# A nanobody on the helices and chain ends of a Cytophagales transposase

The surface covered by this nanobody is a largely nonpolar patch on a transposase family protein from Cytophagales. Leucine and phenylalanine side chains from several helices meet the two ends of the chain there, with aspartates nearby.

The target, which may be one domain of a larger protein: MEISSYFETIADFRVQGRCLHALDDILALVLLGILADNDDFVEIVDFGQDNLAALRADFGLKLANGIPSVDTLERVFKHLNINSLQSCYNRLLTDL

The starting nanobody: EVQLVESGGGLVQAGGSLRLSCVASGIGANLNVAAWYRQPPGNERDWVATIVKDAGLYADSVKGRFTVSRDNAKNTLYLQMNSLEPEDTATYYCWDKIKRIWGQGTLVTVSS

Backbone model:
Amino acid sequence: MEISSYFETIADFRVQGRCLHALDDILALVLLGILADNDDFVEIVDFGQDNLAALRADFGLKLANGIPSVDTLERVFKHLNINSLQSCYNRLLTDL
Amino acid sequence: EVQLVESGGGLVQAGGSLRLSCVASGIGANLNVAAWYRQPPGNERDWVATIVKDAGLYADSVKGRFTVSRDNAKNTLYLQMNSLEPEDTATYYCWDKIKRIWGQGTLVTVSS
């Protein structure tokens, strides 16, 4: 399943080469976590750890360094343009 | 109007298997992003599994025992339940994640 292209318009604000987790993996993880009935980043991290193999094999996430921490999710989502993210998620869900 | 109808519930002994079905009907009906939930007697509704097109995500308590699948031609979502335990006793509900529509539920009772 190809999810990453839906996030191409979201600029990665982070310093290249210091990021353990690709931005598209982070955004896809959070979306899939929400679809699996998770309500906050603590639950989404737990969901990711419990489903790591499926996320890689069935959803095409890389997750080369495992699941991001809660702090990583909080930091990334604090700096994202909410309207851009919402538009990308809505477009993905419409195309499914 | 889209409607979801579950079926396949019943009484089964521990260790047994059941397959639940959820049929979507109506204009715009599909189950491309859909889930199974369950409500044990006297308890809150708990997430069981979500399908996203052809890939499933599972609650830890059912992983390895339950499989969610979809037949797009029939607008049908399935939940294959194996190695059933008494703790799996619940009313099972189909949920369309996009249209936010619940089915009526189908009762599964697992006897020890």

Residues are numbered sequentially along each chain, not by an antibody scheme. All structures here are computed, as is every judgment that a mutation strengthens, weakens or preserves binding.

At the outset, the nanobody's CDR1 lies against target L35 and the terminal L96. CDR2 spans target M1, L35, A36, F47, D58, F59 and L96, CDR3 reaches L35 and L93, and the framework meets A36, D37 and D50. Mutations are always in the binder. Each variant is made from, and compared with, the best design so far, called the reference.

## Target L35 and the C-terminus

The prediction for T50→G, in CDR2, is a large loss of affinity. Binder T50 rests against target L35 and hydrogen-bonds to its backbone. Glycine offers neither the hydroxyl nor the methyl group, and the variant has no reliable binding pose. Threonine's mix of polar and nonpolar character probably suits this spot, and the starting design remains the reference.

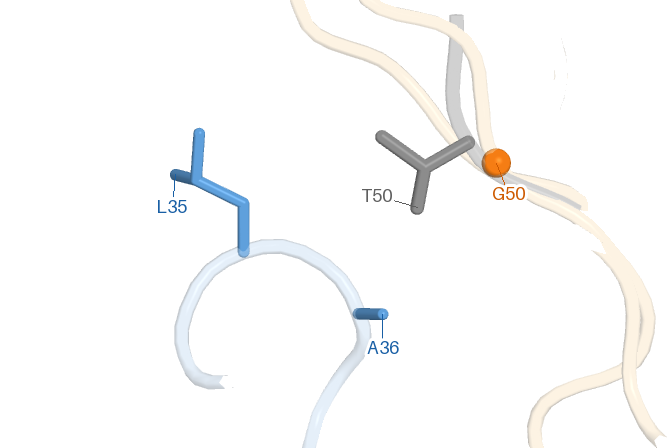
T50→G beside target L35 and A36, with the old side chain in gray, the new one in orange and target residues in blue. Only one of the repeated predictions is pictured each time, with dashes for its possible hydrogen bonds; the text goes by what most predictions agree on, which may be fewer bonds.

For N30→R + V33→P, both in CDR1, the computed consequence is better binding. Binder N30 has no lasting contact, whereas the longer arginine hydrogen-bonds to the backbone of target L96. Proline exchanges valine's contact with target L35 for one with L93 and still touches L96, while binder K53 slips off L96. Arginine's reach and proline's rigidity may both help, though their shares cannot be separated. This variant becomes the reference.

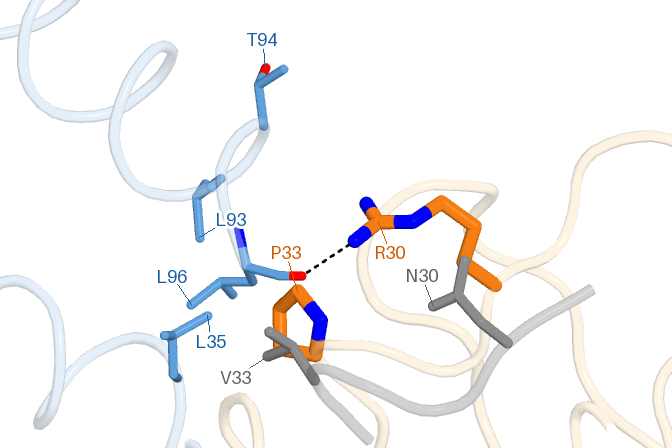
N30→R + V33→P with target L35, L93, T94 and L96.

## CDR2 and the rim around target M1 and F59

In silico, P33→L + A55→G falls far below the reference. The nanobody docks differently, with leucine on target L35 and L96 instead of L93 and L96. In CDR2, binder A55 lies on target F59, but glycine finds no stable partner. Both mutations loosen the backbone, which may leave the loops less ready to bind. Neither is kept.

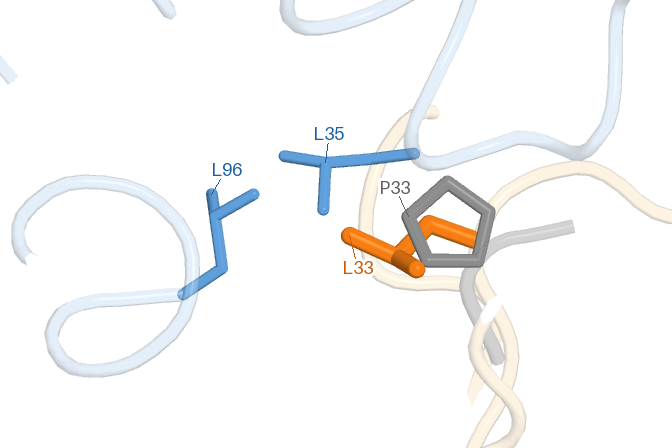
P33→L with target L35 and L96, the old binder laid onto the new pose.

A55→F + G56→A probably lowers affinity, by the calculation. Phenylalanine extends the contact at binder position 55 from target F59 to M1 and D58, while alanine loses the faint touch that G56 makes with F59. Covering more surface is not enough: the ring may crowd the site, or the loop may need glycine's freedom at 56. The reference stands.

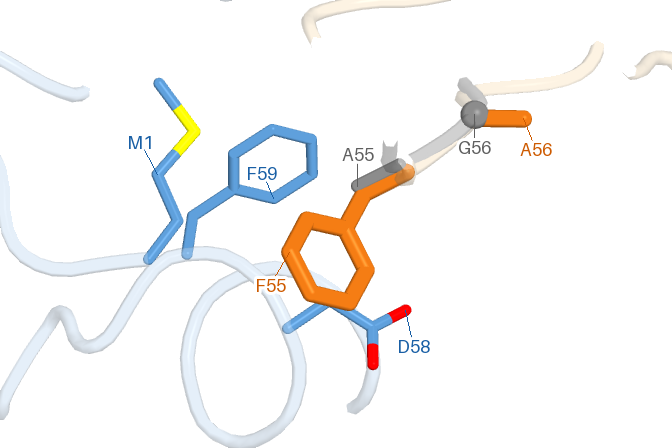
A55→F + G56→A with target M1, D58 and F59.

With D54→V + Y58→K, both in CDR2, predicted binding worsens sharply. Binder D54 only grazes target M1, and binder Y58 only grazes N51, yet the variant has no dependable pose. Such marginal contacts do not explain the loss. One or both residues may support the loop's own shape, and both are retained.

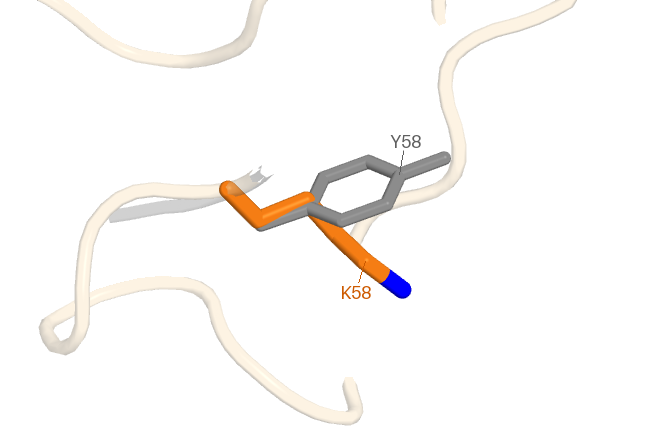
Y58→K, with no target residue near enough to be drawn.

## The loops flanking target L96

The modelled affinity of R30→K is on par with the reference. Lysine keeps the positive charge but loses arginine's hydrogen bond to the backbone of target L96, and the pose changes. That bond appears dispensable when another long, basic residue holds the position, although the new pose blurs the comparison. Arginine stays.

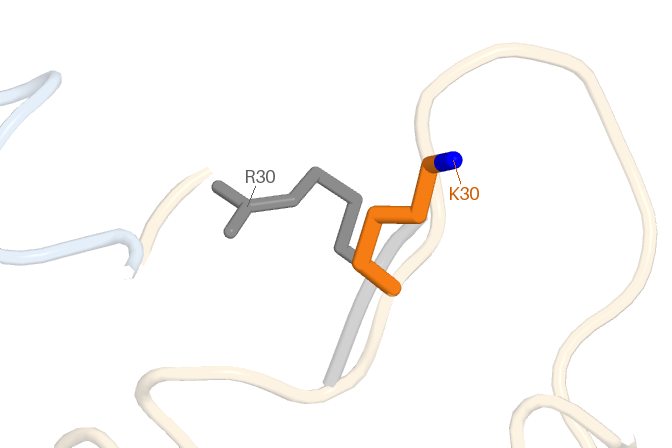
R30→K, with the old binder laid onto the new pose and no target residue near enough to be drawn.

The forecast for K53→Y + A55→G is a steep drop in affinity. In CDR2, tyrosine keeps lysine's contact with target M1, adds L92 and L96, and hydrogen-bonds to the L92 backbone. Glycine merely brushes target M1 and F59. Binder V52 shifts from target M1 and L96 toward L32 and L35, and binder N32 loses its hydrogen bond to L96. The ring's new contacts seem to come at its neighbors' expense, though glycine may also contribute. The variant is set aside.

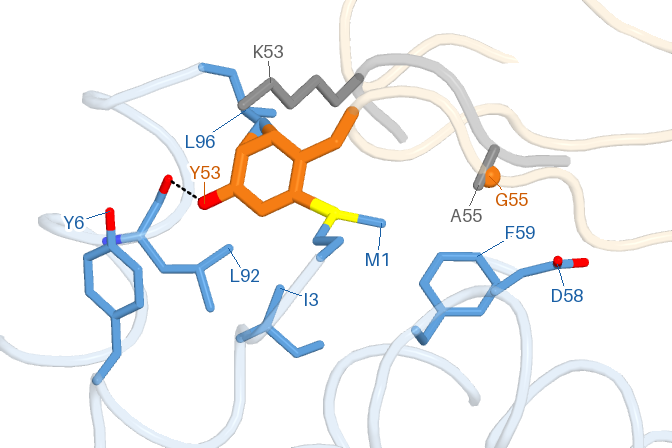
K53→Y + A55→G with target M1, D58, F59, L92 and L96.

For N32→L, in CDR1, computed binding is much weaker. Binder N32 lies against target L96 and hydrogen-bonds to its backbone. Leucine is similar in size but has no polar group, and it ends up by target A36 and D37 in a different pose. The amide probably helps position CDR1 on the chain end, and it is retained.

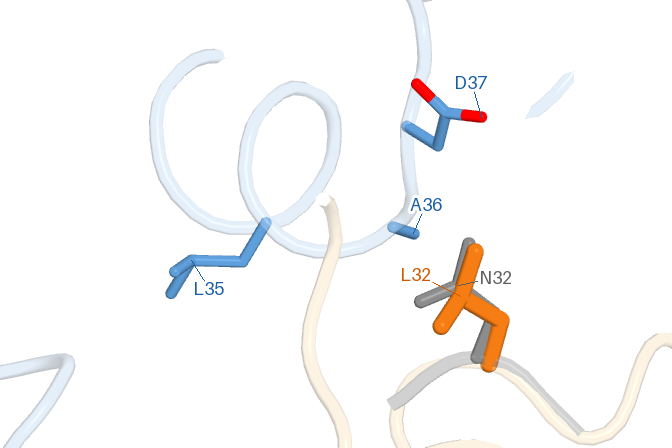
N32→L with target L35, A36 and D37, the old binder laid onto the new pose.

In silico, P33→D also declines heavily. Aspartate touches target L96 but gives up proline's contact with L93. Binder R30 and N32 both lose their hydrogen bonds to L96, while V52 picks up target L32. A carboxylate is costly to bury among leucines, and losing proline's constraint may unsettle the adjacent residues. Proline stays.

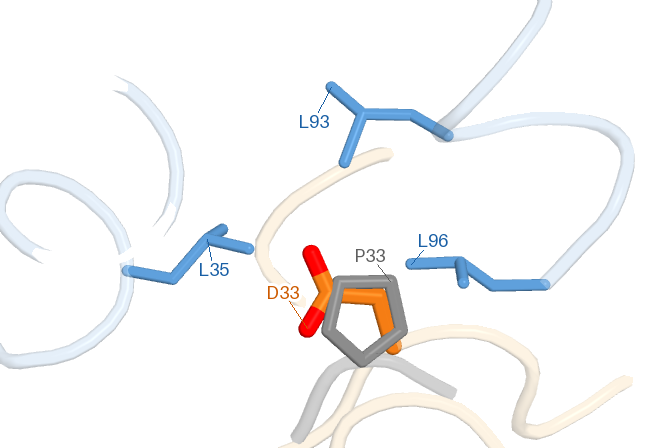
P33→D with target L35, L93 and L96.

N32→Y + A55→E is expected to reduce affinity. The pose changes, and tyrosine lies on target A36 and F47 with a hydrogen bond to N51, in place of asparagine's hold on L96. Glutamate loses alanine's contact with target F59, perhaps because an acid is unwelcome near D58. As with leucine, replacing binder N32 accompanies a different docking. The reference is unchanged.

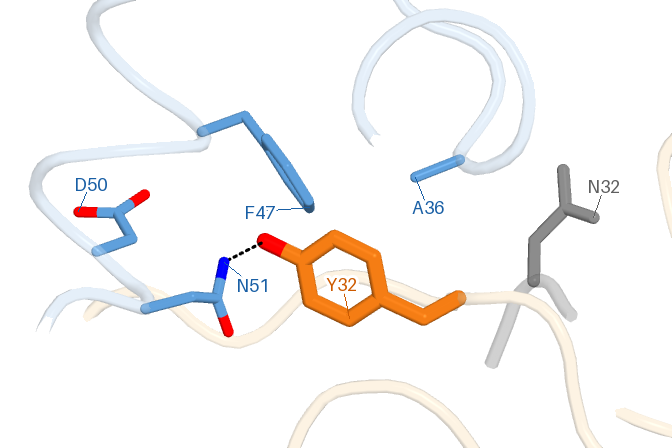
N32→Y with target A36, F47, D50 and N51, the old binder laid onto the new pose.

## Where the target's two ends meet

With K53→E + I98→G, predicted binding holds. Glutamate touches target M1, as lysine does, and also L96. In CDR3, glycine gives up isoleucine's contact with target L93. Binder N32 loses its hydrogen bond to L96, and binder L57 loses target L32 and A36. The contacts do not explain this tolerance, but it suggests that neither a positive charge at 53 nor bulk at 98 is essential. The variant is not adopted.

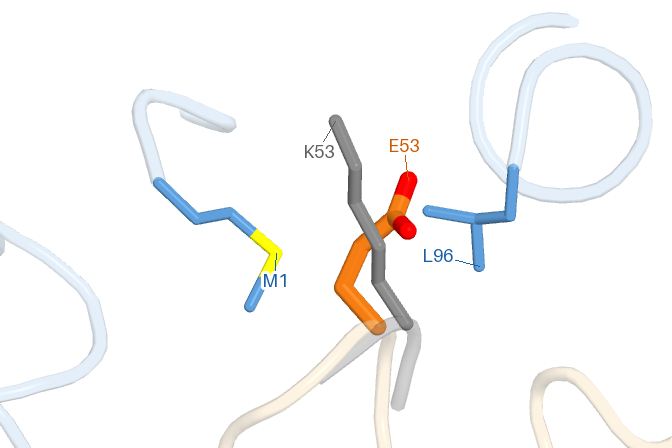
K53→E with target M1 and L96.

The modelled affinity of K53→Y + D54→L falls below the reference. Here tyrosine touches only target M1, and leucine loses aspartate's slight contact with it. Binder V52 again leaves M1 and gains target L32, and binder N32 again loses its hydrogen bond. These shifts recur in both tyrosine variants, so the ring may cause them, but the loss of affinity cannot be assigned to it alone. Neither mutation is kept.

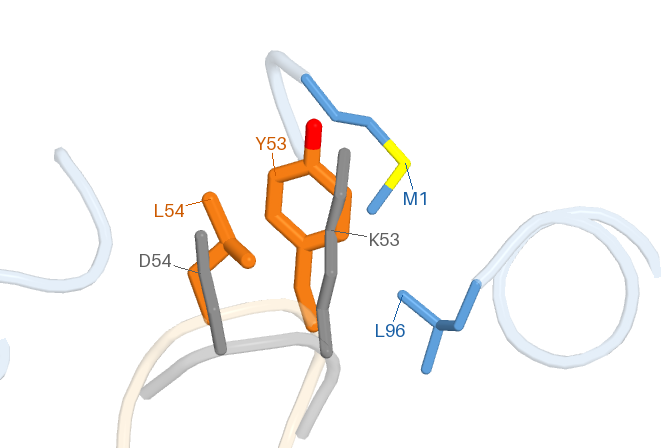
K53→Y + D54→L with target M1 and L96.

The calculation for K53→R points to a gain in affinity. Both side chains lie against target M1, so the contacts offer no clear reason. Arginine's flat guanidinium group may fit the chain ends better than lysine's amine. Given the tolerance of the glutamate variant, charge alone is an unlikely explanation. R53 is carried forward in the new reference.

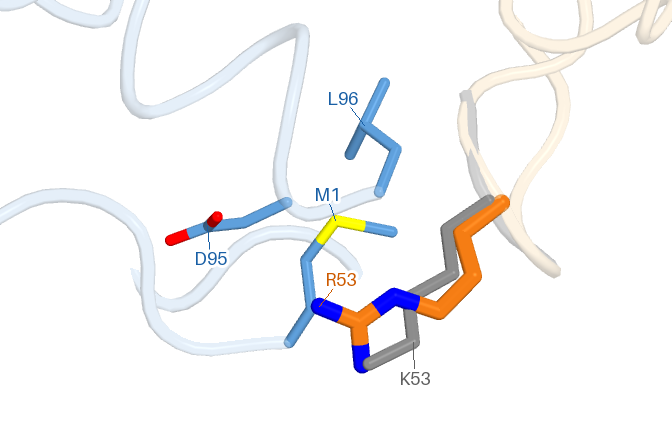
K53→R with target M1, D95 and L96.

For R30→N + P33→V, which restores the starting CDR1, computed binding worsens greatly. Asparagine loses arginine's hydrogen bond to target L96. Proline touches target L35, L93 and L96 in this reference, and valine misses L93. The result supports the value of the pair, again without dividing the credit, and R30 and P33 stay.

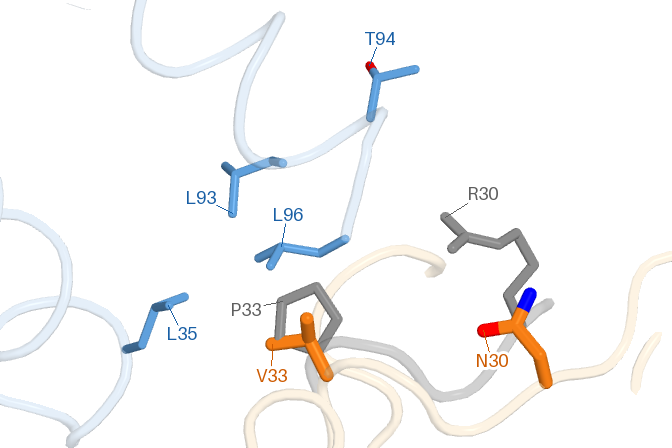
R30→N + P33→V with target L35, L93, T94 and L96.

In silico, R53→N + I98→F binds less well than the reference. Asparagine still touches target M1, and phenylalanine still touches L93. Binder R30 gains a hydrogen bond to the L93 backbone, while binder L57 loses target A36. Since arginine helps on its own, its removal is a plausible cause, but the larger ring could also fit poorly. The reference stands.

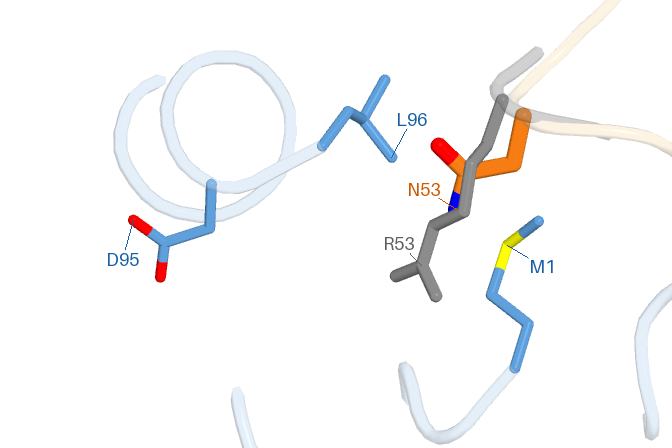
R53→N with target M1, D95 and L96.

## CDR2 on the nonpolar helix faces

R30→N + A55→G is predicted to cost a great deal of affinity. Binder position 30 loses its hydrogen bond to target L96, glycine only skims D58 and F59, and binder V52 leaves M1. Every variant containing A55→G fares much worse, which suggests that the methyl group matters, although the mutation never appears alone. This pair is not kept.

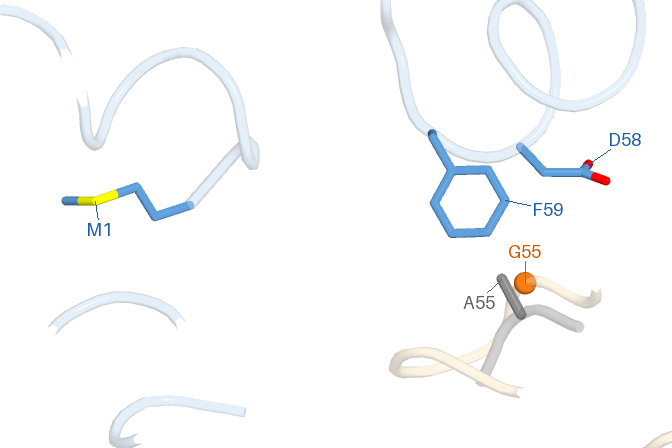
A55→G with target M1, D58 and F59.

With V52→R + K97→Y, modelled binding deteriorates severely, and no credible pose emerges. In the reference, binder V52 sits among target M1, F59 and L96, a nonpolar setting ill suited to a long, charged side chain. In CDR3, binder K97 lies along target L35 and hydrogen-bonds to its backbone, a geometry tyrosine may be unable to match. Either mutation could be responsible, and both are discarded.

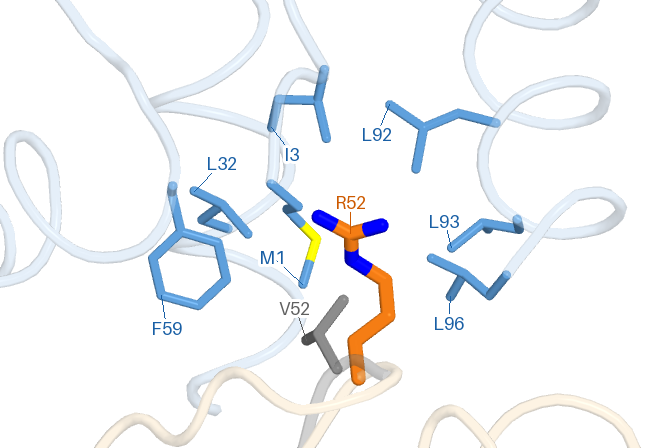
V52→R with target M1, L32, F59, L93 and L96, the variant laid onto the earlier design's pose.

The computed affinity of L57→F + K99→N improves on the reference. In CDR2, phenylalanine keeps leucine's contacts with target A36, F47 and F59 and exchanges L32 for N51. Binder V52 takes up target L32 and leaves M1, and binder R30 gains hydrogen bonds to the backbone of L93 and T94. Binder N32 stops packing against L96, and binder K63 loses its hydrogen bond to target D50. An aromatic ring beside the target's phenylalanines is the likelier source of the gain, since CDR3 position 99 has no lasting contact in either form, but an indirect effect remains possible. Both mutations are carried forward.

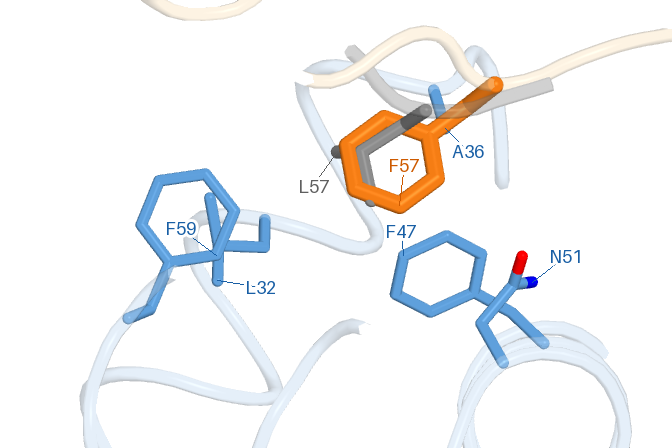
L57→F with target L32, A36, F47, N51 and F59.

## The assembled interface

The best design carries N30→R + V33→P + K53→R + L57→F + K99→N. It is predicted to bind far better than the starting nanobody, with a confidently modelled interface.

Its sequence: EVQLVESGGGLVQAGGSLRLSCVASGIGARLNPAAWYRQPPGNERDWVATIVRDAGFYADSVKGRFTVSRDNAKNTLYLQMNSLEPEDTATYYCWDKINRIWGQGTLVTVSS

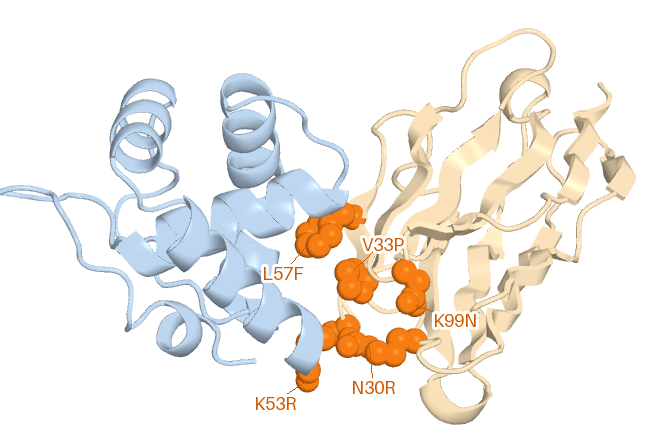
The whole final complex, with the target in pale blue, the binder in pale orange and side chains that differ from the start as orange spheres.

The predictions favor a binder that covers the target's nonpolar patch with closely fitting side chains. Binder P33 sits among target L35, L93 and L96, the compact V52 among L32, L35, F59 and L96, the small A55 against D58 and F59, and the aromatic F57 beside F47 and F59. Binder I98 touches target L93 but appears less critical.

Around this core, the models favor polar groups that reach the target's backbone. Binder T50 and K97 bond to L35, N32 and R53 to L96, and R30 to L93 and T94, with lysine a tolerated alternative at 30. The framework's Y37 and W47 meet target D37, though neither is varied here. If the target is part of a longer protein, the contacts at its chain ends may differ there.

The clearest things to avoid, on these predictions, are glycine at binder position 50, leucine at 32 and aspartate at 33. Paired mutations also argue, less directly, against charge at 52, tyrosine at 53 or 97, replacing A55, and disturbing D54, G56 or Y58. Extra bulk appears useful only where it fits without displacing the neighboring loops.